User: What surface does this antibody Fv cover on its target, a YtkA-like domain-containing protein from Solibacillus?

Target: MKRLLLTVLLLTGCSAQANETLDVTLNASKSELEAFEPVTITATVMYNGKPIQNDVEIEFELINPTGNAIGSVTPDTSGDGKYAIETSFDGTGIYKVISHVSYGQLHEMPEIEVKLK

Starting Fv: VH: EVQLVESGGGLVQPGGSLRLSCAASGFNPRMAIMNWVRQAPGKGLEWVGEIQPSRRDSTTHYAESVKGRFTISRDDSKNSLYLQMNSLKTEDTAVYYCARLEPPLLVKVTKKPGKDPWGQGTTVTVSS VL: DIVMTQTPLSLSVTPGQPASISCKSSQSLENSYGDSSLNWVLQKPGQSPQRLIYEASNRDSGVPDRFSGSGSGTDFTLKISRVEAEDVGVYYCMQTWDPPTFGQGTKLEIK

Predicted starting complex, target first:
Amino acid sequence: MKRLLLTVLLLTGCSAQANETLDVTLNASKSELEAFEPVTITATVMYNGKPIQNDVEIEFELINPTGNAIGSVTPDTSGDGKYAIETSFDGTGIYKVISHVSYGQLHEMPEIEVKLK
Amino acid sequence: EVQLVESGGGLVQPGGSLRLSCAASGFNPRMAIMNWVRQAPGKGLEWVGEIQPSRRDSTTHYAESVKGRFTISRDDSKNSLYLQMNSLKTEDTAVYYCARLEPPLLVKVTKKPGKDPWGQGTTVTVSS
Amino acid sequence: DIVMTQTPLSLSVTPGQPASISCKSSQSLENSYGDSSLNWVLQKPGQSPQRLIYEASNRDSGVPDRFSGSGSGTDFTLKISRVEAEDVGVYYCMQTWDPPTFGQGTKLEIK
């Protein structure tokens, strides 16, 4: 008498190691500004598709239109992998904001430009 | 939470050498300006030197009183920075702190970063 | 290097009374936006230093509102509106424009 073999469908293992990804997007609340107009710069930090708040090291570096660094600031976090500063500029030209992000051995350095009219 | 822990202090004779360590947690010291500050017994705080972030080529600067004798370095794999002290003198006797000290900004920012942490210190005694 | 000069170097205060500490720098600490890079640091007995005030007037998180900083350029003041026993220690002003430099410290004691 053979027992009915219950075929349990073993889901092909999700235990295969995926490549780790650190994805950082950098956004400005406005891309063209007037002098002293506030702008919020937000980095969204994702690890393997999920926002992360713990063990993330992040600094925003601000570059003036002549290419000189004018500040390095640790952003505040609001949750959901978001890190932000509010800043303003006074000289006409294109400013660059570079987000320096580390998570373990992973590093990302996205940048954006903001124009002051 | 951000934390700094110094170690490696001890008793050493004049002319000797000692290496101090500073272990960082809660942030990556390769991304910050890291400083050594010392305090001789009964005295005030004295800056010793700094190491710049790796994006600034980890450039170091020193107080005149230690230039040529002390070297600051960082090991990114261990989240640690070091103070190598050579040709030690009795006036180098102090508690040594590592600290993250924020430089001035050349831009207006309305949101400021959190505290600049100091470690608990490690004692170096240079005595014959 | 920027020289930081504190007065007084020692202060003995009855609990509940105010205290005031002056710090003068040999050069302006002001940036082009009018912010002065002047910090106040407290070292309590047997402890490491900890920052109280940054950019002359901003309290760090967790610092009681009886502490206030003021001043700009070269002249700065730390005030404690009502001194408490836990406020004892040595207060330093510190600047970070050049290599960081500190005032001599002001030792606050309870009378």

Reply: It covers a surface made mostly of strands, with an acidic row of Glu57, Glu59 and Glu61 beside His100, a largely nonpolar stretch from Ile70 to Val73, and a segment from Glu86 to Asp90 that runs into a loop. The structures and effects described here are all model predictions, with no experimental test behind them.

Binder residues carry H: for the heavy chain or L: for the light chain, and target residues have no prefix. Numbering is sequential along each chain. Each design is compared with the template, the best design so far, initially the starting Fv.

User: What does H:R55Y do?

Reply: It is predicted to improve binding and becomes the template. In CDR-H2, H:Arg55 forms a salt bridge with Glu61, hydrogen-bonds to Ser72 and rests against His100. Tyrosine keeps a bond to Ser72 and lies against both Glu61 and His100. Elsewhere, H:Val109 gains contact with Ile85, and H:Arg100 loses its salt bridge to Glu59. A broad ring with a polar tip seems to suit this spot better than a positive charge.

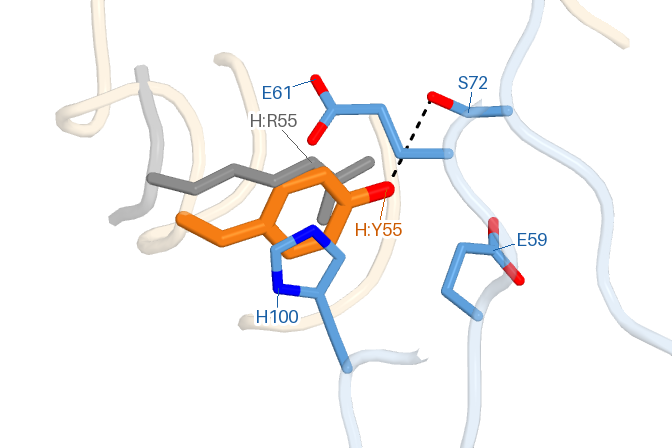
H:R55Y is shown with the old side chain in gray, the new one in orange, and target residues Glu59, Glu61, Ser72 and His100 in blue. In every panel, a dashed line is a polar contact in that particular model; the text follows the consensus of the predictions, so the two can differ.

User: And H:Y55K?

Reply: Predicted affinity falls sharply. The model cannot place this design with confidence, so there are no reliable lysine contacts to compare with tyrosine's hold on Glu61, Ser72 and His100. A positive charge alone appears insufficient, even beside glutamates.

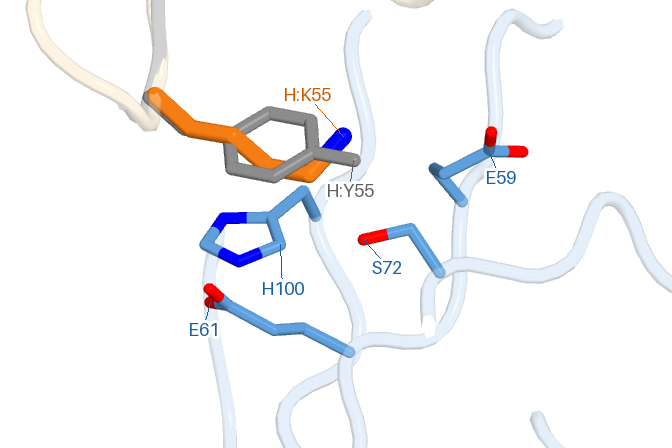
The H:Y55K design is overlaid on the template's pose near Glu59, Glu61, Ser72 and His100.

User: How does H:R56N fare?

Reply: It is far inferior by the score. H:Arg56 forms a salt bridge with Glu61, and with asparagine there, no dependable binding pose emerges. The short, neutral amide probably cannot replace that charge pairing.

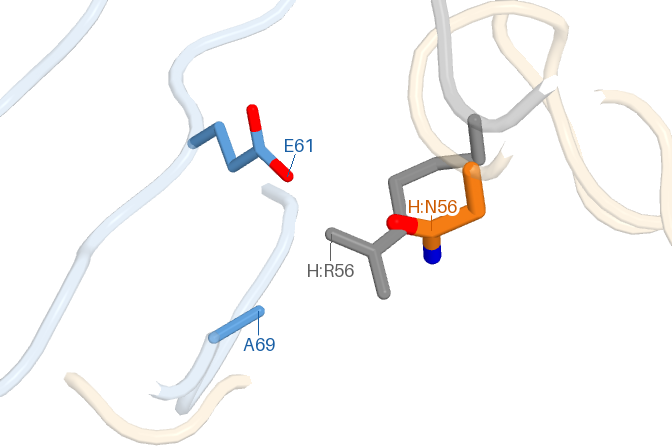
The H:R56N design is superimposed on the template's pose beside Glu61 and Ala69.

User: What about H:Y55D/K112S?

Reply: The pair is a predicted loss. H:Asp55 hydrogen-bonds to His100 but gives up the ring's packing and the bond to Ser72. In CDR-H3, H:Ser112 keeps lysine's backbone hydrogen bond to Asp76 and trades packing there for a further hydrogen bond. An acid close to Glu61 may be unfavorable, but the effects of the two swaps cannot be separated.

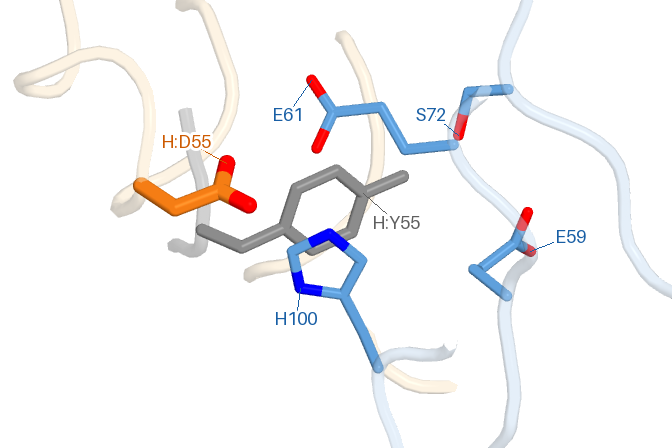
The H:Y55D swap is shown among Glu59, Glu61, Ser72 and His100.

User: What happens with L:Y33F?

Reply: Predicted affinity rises, and the swap joins the template. In CDR-L1, L:Tyr33 touches Phe36 and hydrogen-bonds to the backbone of Ser88 and Asp90. Phenylalanine lacks the hydroxyl for those bonds and instead nestles against Phe36, Ser88, Phe89 and Asp90, while H:Val109 loses contact with Ile85. Broader packing in this partly aromatic patch plausibly outweighs the lost bonds.

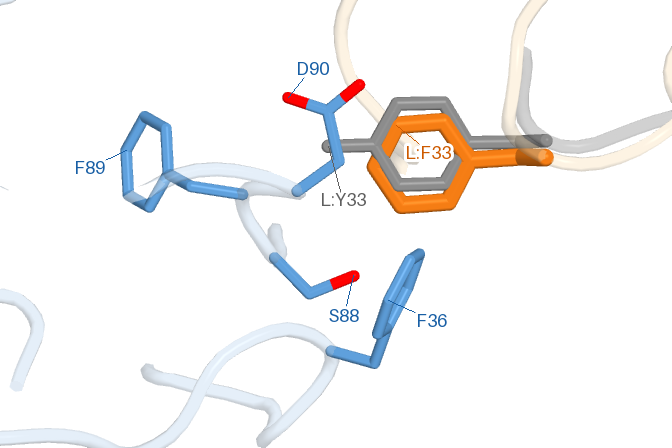
L:Y33F appears with Phe36, Ser88, Phe89 and Asp90.

User: How about H:Y55N?

Reply: This design is much less likely to bind, by the model, and its placement on the target is uncertain. Asparagine can form hydrogen bonds, but it presumably lacks the reach and flat surface with which tyrosine spans Glu61, Ser72 and His100.

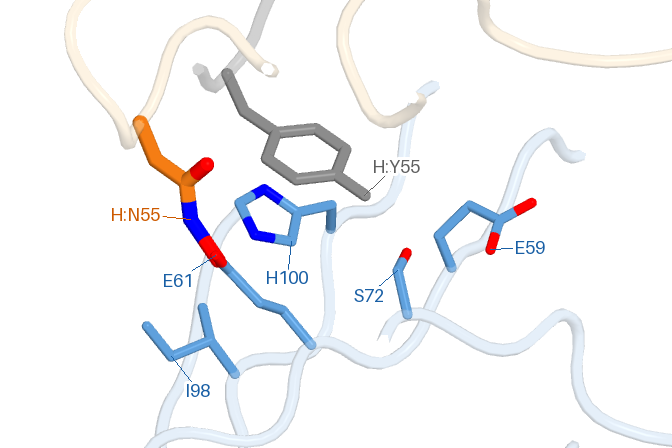
The H:Y55N design is laid onto the template's pose, with Glu59, Glu61, Ser72, Ile98 and His100 drawn.

User: And H:R56G?

Reply: That is a large predicted loss. The salt bridge to Glu61 disappears, and glycine makes no lasting contact in its place. Together with the asparagine result, this suggests that arginine's long, charged side chain matters here.

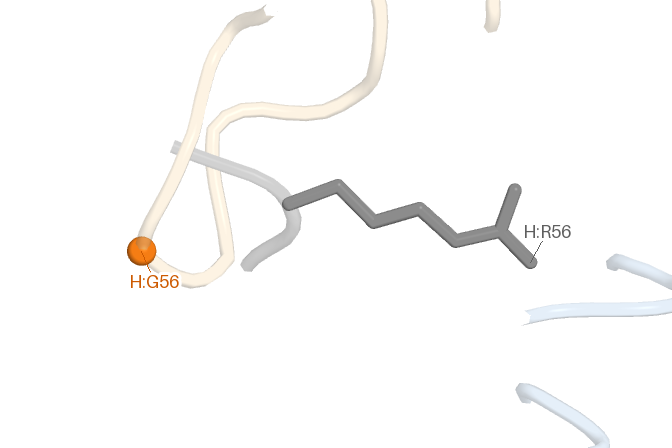
H:R56G is shown with the template laid onto the new pose.

User: What comes of H:R56N/L105M?

Reply: It is predicted to impair binding severely. H:Asn56 only grazes Glu61, where arginine forms a salt bridge. In CDR-H3, H:Leu105 sits against Gly71 and Val73, whereas methionine merely brushes Ile70 and Val73. H:Met31 also loses contact with Ile58. Since H:R56N alone is very damaging on an earlier template, it could account for the drop, leaving methionine's own effect unknown.

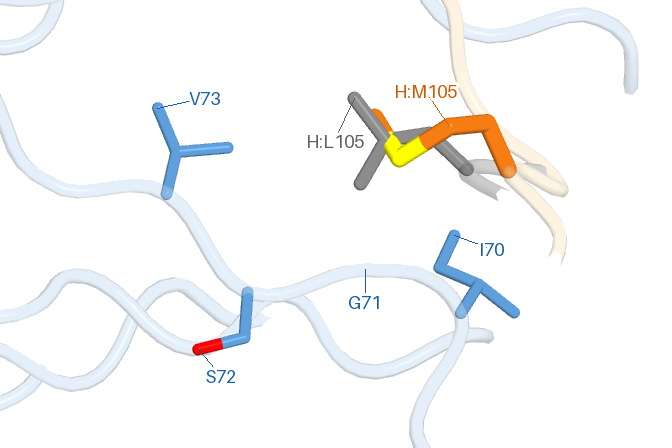
The H:L105M swap is shown beside Ile70, Gly71, Ser72 and Val73.

User: What does H:V109H do?

Reply: Predicted affinity falls. H:Val109 in CDR-H3 leans on Val73, and histidine keeps that contact while also reaching Thr87. Farther off, H:Arg30 loses a hydrogen bond to Ser102. A compact, nonpolar side chain that favors strand geometry may fit better here, although the local contacts alone do not explain the loss.

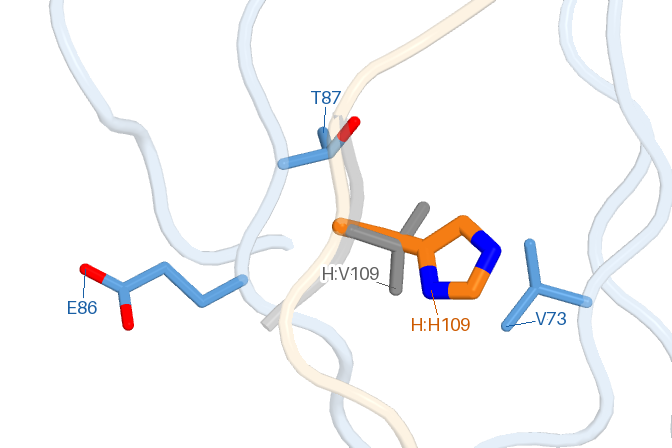
H:V109H is drawn with Val73, Glu86 and Thr87.

User: And H:I33Y, in the heavy chain?

Reply: It is superior by the score and is carried forward. H:Ile33 in CDR-H1 has no consistent contact with the target, while tyrosine reaches Ser72. The longer side chain probably fills unused space beside a residue that H:Tyr55 already engages.

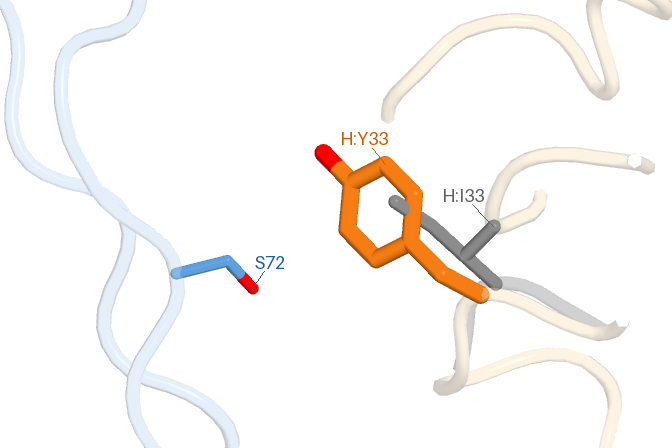
H:I33Y is shown next to Ser72.

User: How does H:L106G turn out?

Reply: It is predicted to impair binding. H:Leu106 in CDR-H3 lies against Ile70 and pairs with it backbone to backbone, whereas glycine only skims Ile70, Phe89 and Asp90. The binder shifts: H:Tyr55 picks up Ala69 and Gly71, but H:Asn28 and H:Met31 lose their packing against Glu57, and H:Arg30 loses its bond to Ser102. Glycine can make backbone bonds too, so leucine's side chain likely helps hold the loop in register.

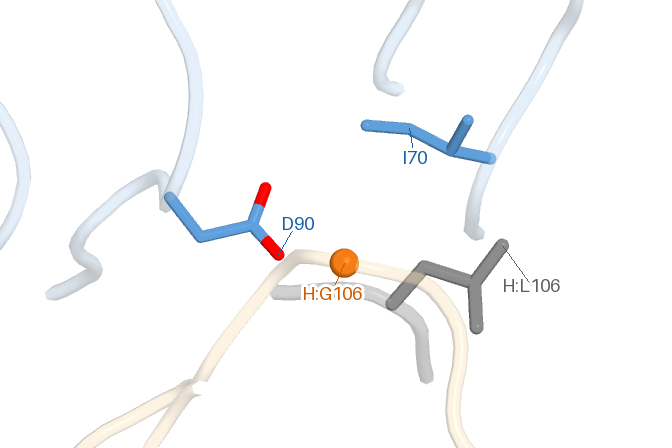
H:L106G appears with Ile70 and Asp90.

User: What about going back with L:F33Y?

Reply: The reversal is inferior by the score. Tyrosine regains its hydrogen bonds to the backbone of Ser88 and Asp90 and still touches Phe36 and Asp90, but it loses phenylalanine's packing against Ser88 and Phe89. H:Tyr33 also loses contact with Ser72. The comparison now favors the plain ring in two backgrounds.

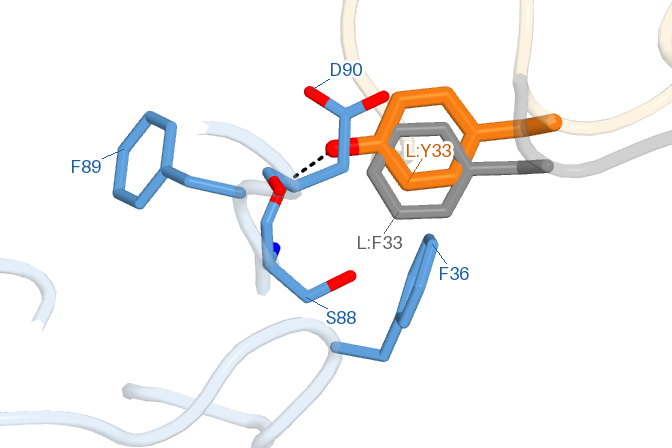
L:F33Y is shown among Phe36, Ser88, Phe89 and Asp90.

User: What is the effect of H:N28S/P29F?

Reply: It is a predicted gain, and both CDR-H1 swaps enter the template. H:Ser28 touches and hydrogen-bonds to Glu57 just as asparagine does, and H:Phe29 grazes Glu57 where proline has no stable contact. H:Arg30 now lies against Glu57 and gives up its bond to Ser102, while H:Arg100 loses a salt bridge to Glu59 that is present in the preceding template. The loop may settle differently around Glu57, but neither swap can be credited alone.

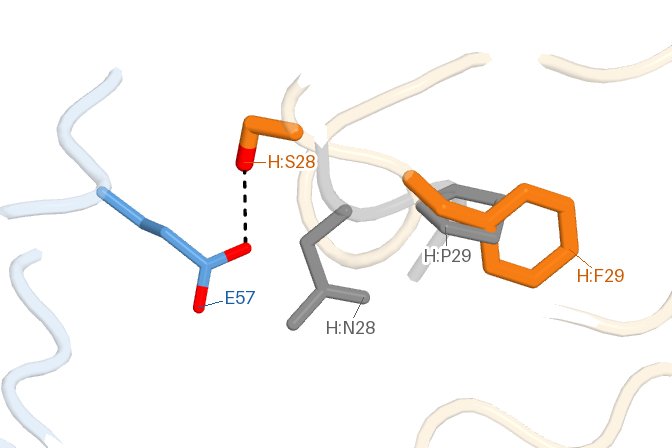
H:N28S/P29F is shown beside Glu57.

User: And L:P99L?

Reply: Predicted affinity is essentially unchanged, so the template keeps proline. Neither residue at this CDR-L3 position makes a persistent contact with the target, which fits the neutral result.

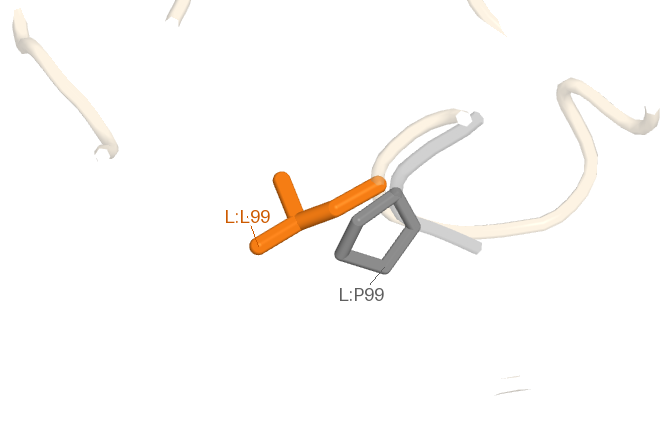
The L:P99L swap is seen close up.

User: How does L:F33N compare?

Reply: It is less likely to bind, by the model. Phenylalanine's contacts with Phe36, Ser88, Phe89 and Asp90 vanish, and asparagine forms no stable replacements. H:Val107 also loses its packing against Leu62, as does L:Ser32 against Asp90. A small polar side chain apparently leaves this patch unfilled.

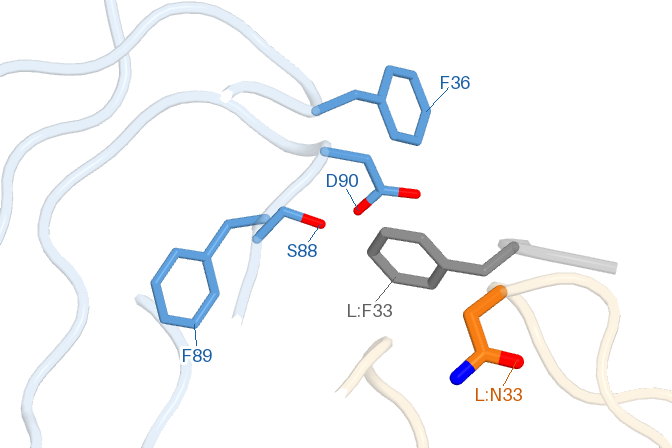
L:F33N is drawn with Phe36, Ser88, Phe89 and Asp90.

User: What does H:G114Q do?

Reply: It is about level by the score and is not kept. H:Gly114 in CDR-H3 has no regular contact with the target, and glutamine just brushes Thr74, seemingly too lightly to matter.

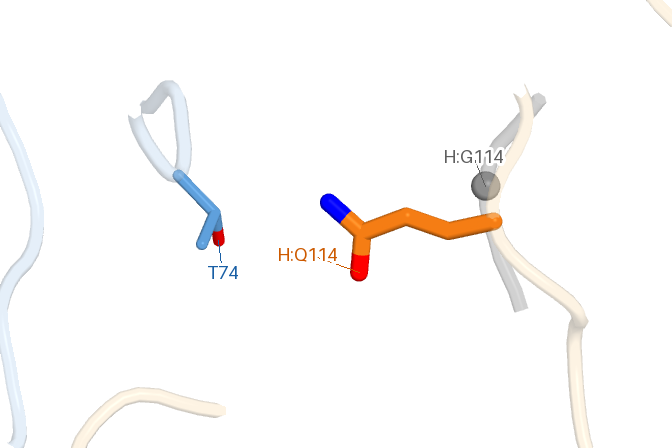
H:G114Q is shown near Thr74.

User: What about H:E102Q?

Reply: Predicted binding stays about the same, and the template stands. Neither side chain at this CDR-H3 position engages the target steadily. H:Lys111 gains contacts with Thr74 and Pro75, including a hydrogen bond to the Thr74 backbone, but these bring no evident advantage.

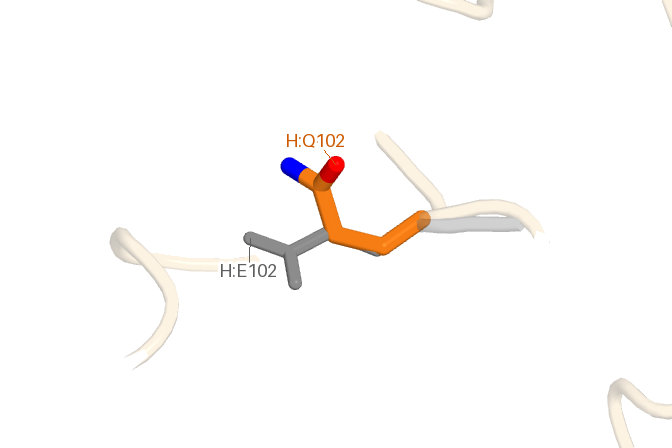
The H:E102Q swap is seen close up.

User: Which design comes out best overall?

Reply: It is the one carrying H:N28S/P29F/I33Y/R55Y and L:Y33F. It is far superior to the starting Fv by the score, and its interface is predicted with confidence.

Its sequence is: VH: EVQLVESGGGLVQPGGSLRLSCAASGFSFRMAYMNWVRQAPGKGLEWVGEIQPSYRDSTTHYAESVKGRFTISRDDSKNSLYLQMNSLKTEDTAVYYCARLEPPLLVKVTKKPGKDPWGQGTTVTVSS VL: DIVMTQTPLSLSVTPGQPASISCKSSQSLENSFGDSSLNWVLQKPGQSPQRLIYEASNRDSGVPDRFSGSGSGTDFTLKISRVEAEDVGVYYCMQTWDPPTFGQGTKLEIK

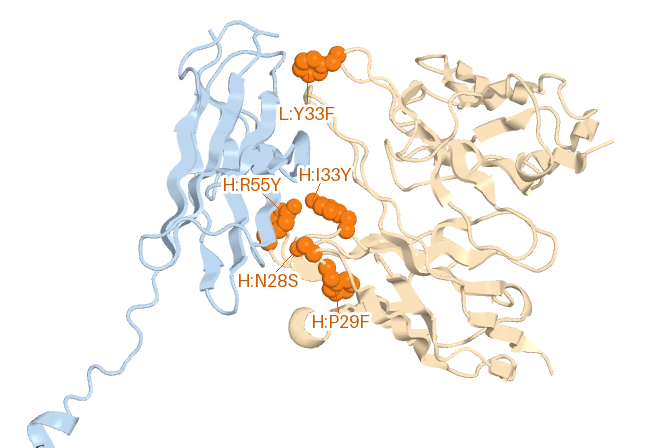
The whole final complex shows the target in pale blue and the binder in pale orange, with side chains that differ from the start as orange spheres.

User: What does this target want from a binder?

Reply: Around Glu61, the predictions favor a ring beside a positive charge: H:Tyr55 covers Glu59, Glu61 and His100 and bonds to Ser72, while H:Arg56 supplies the salt bridge. H:Tyr33 also hydrogen-bonds to Ser72 in the final design. Glu57 takes a hydrogen bond from H:Ser28, a salt bridge from H:Arg30 and packing from H:Met31, though their separate contributions are not established.

Along CDR-H3, the favored arrangement combines backbone pairing with nonpolar side chains. H:Leu106, H:Lys108 and H:Thr110 pair with the backbone of Ile70, Ser88 and Glu86, respectively, while H:Leu105, H:Val107 and H:Val109 cover Leu62, Ile70, Gly71, Val73 and Phe89. Beside Phe36 and Phe89, the model prefers the plain aromatic ring of L:Phe33, with L:Ser32 bonding to Asp90.

The predictions argue against lysine or asparagine at H:55, and possibly aspartate, which appears only in a paired swap. They also disfavor asparagine or glycine at H:56, glycine at H:106, histidine at H:109, and tyrosine or asparagine at L:33. The swaps at L:99, H:102 and H:114, which scarcely reach the target if at all, leave predicted binding about where it is.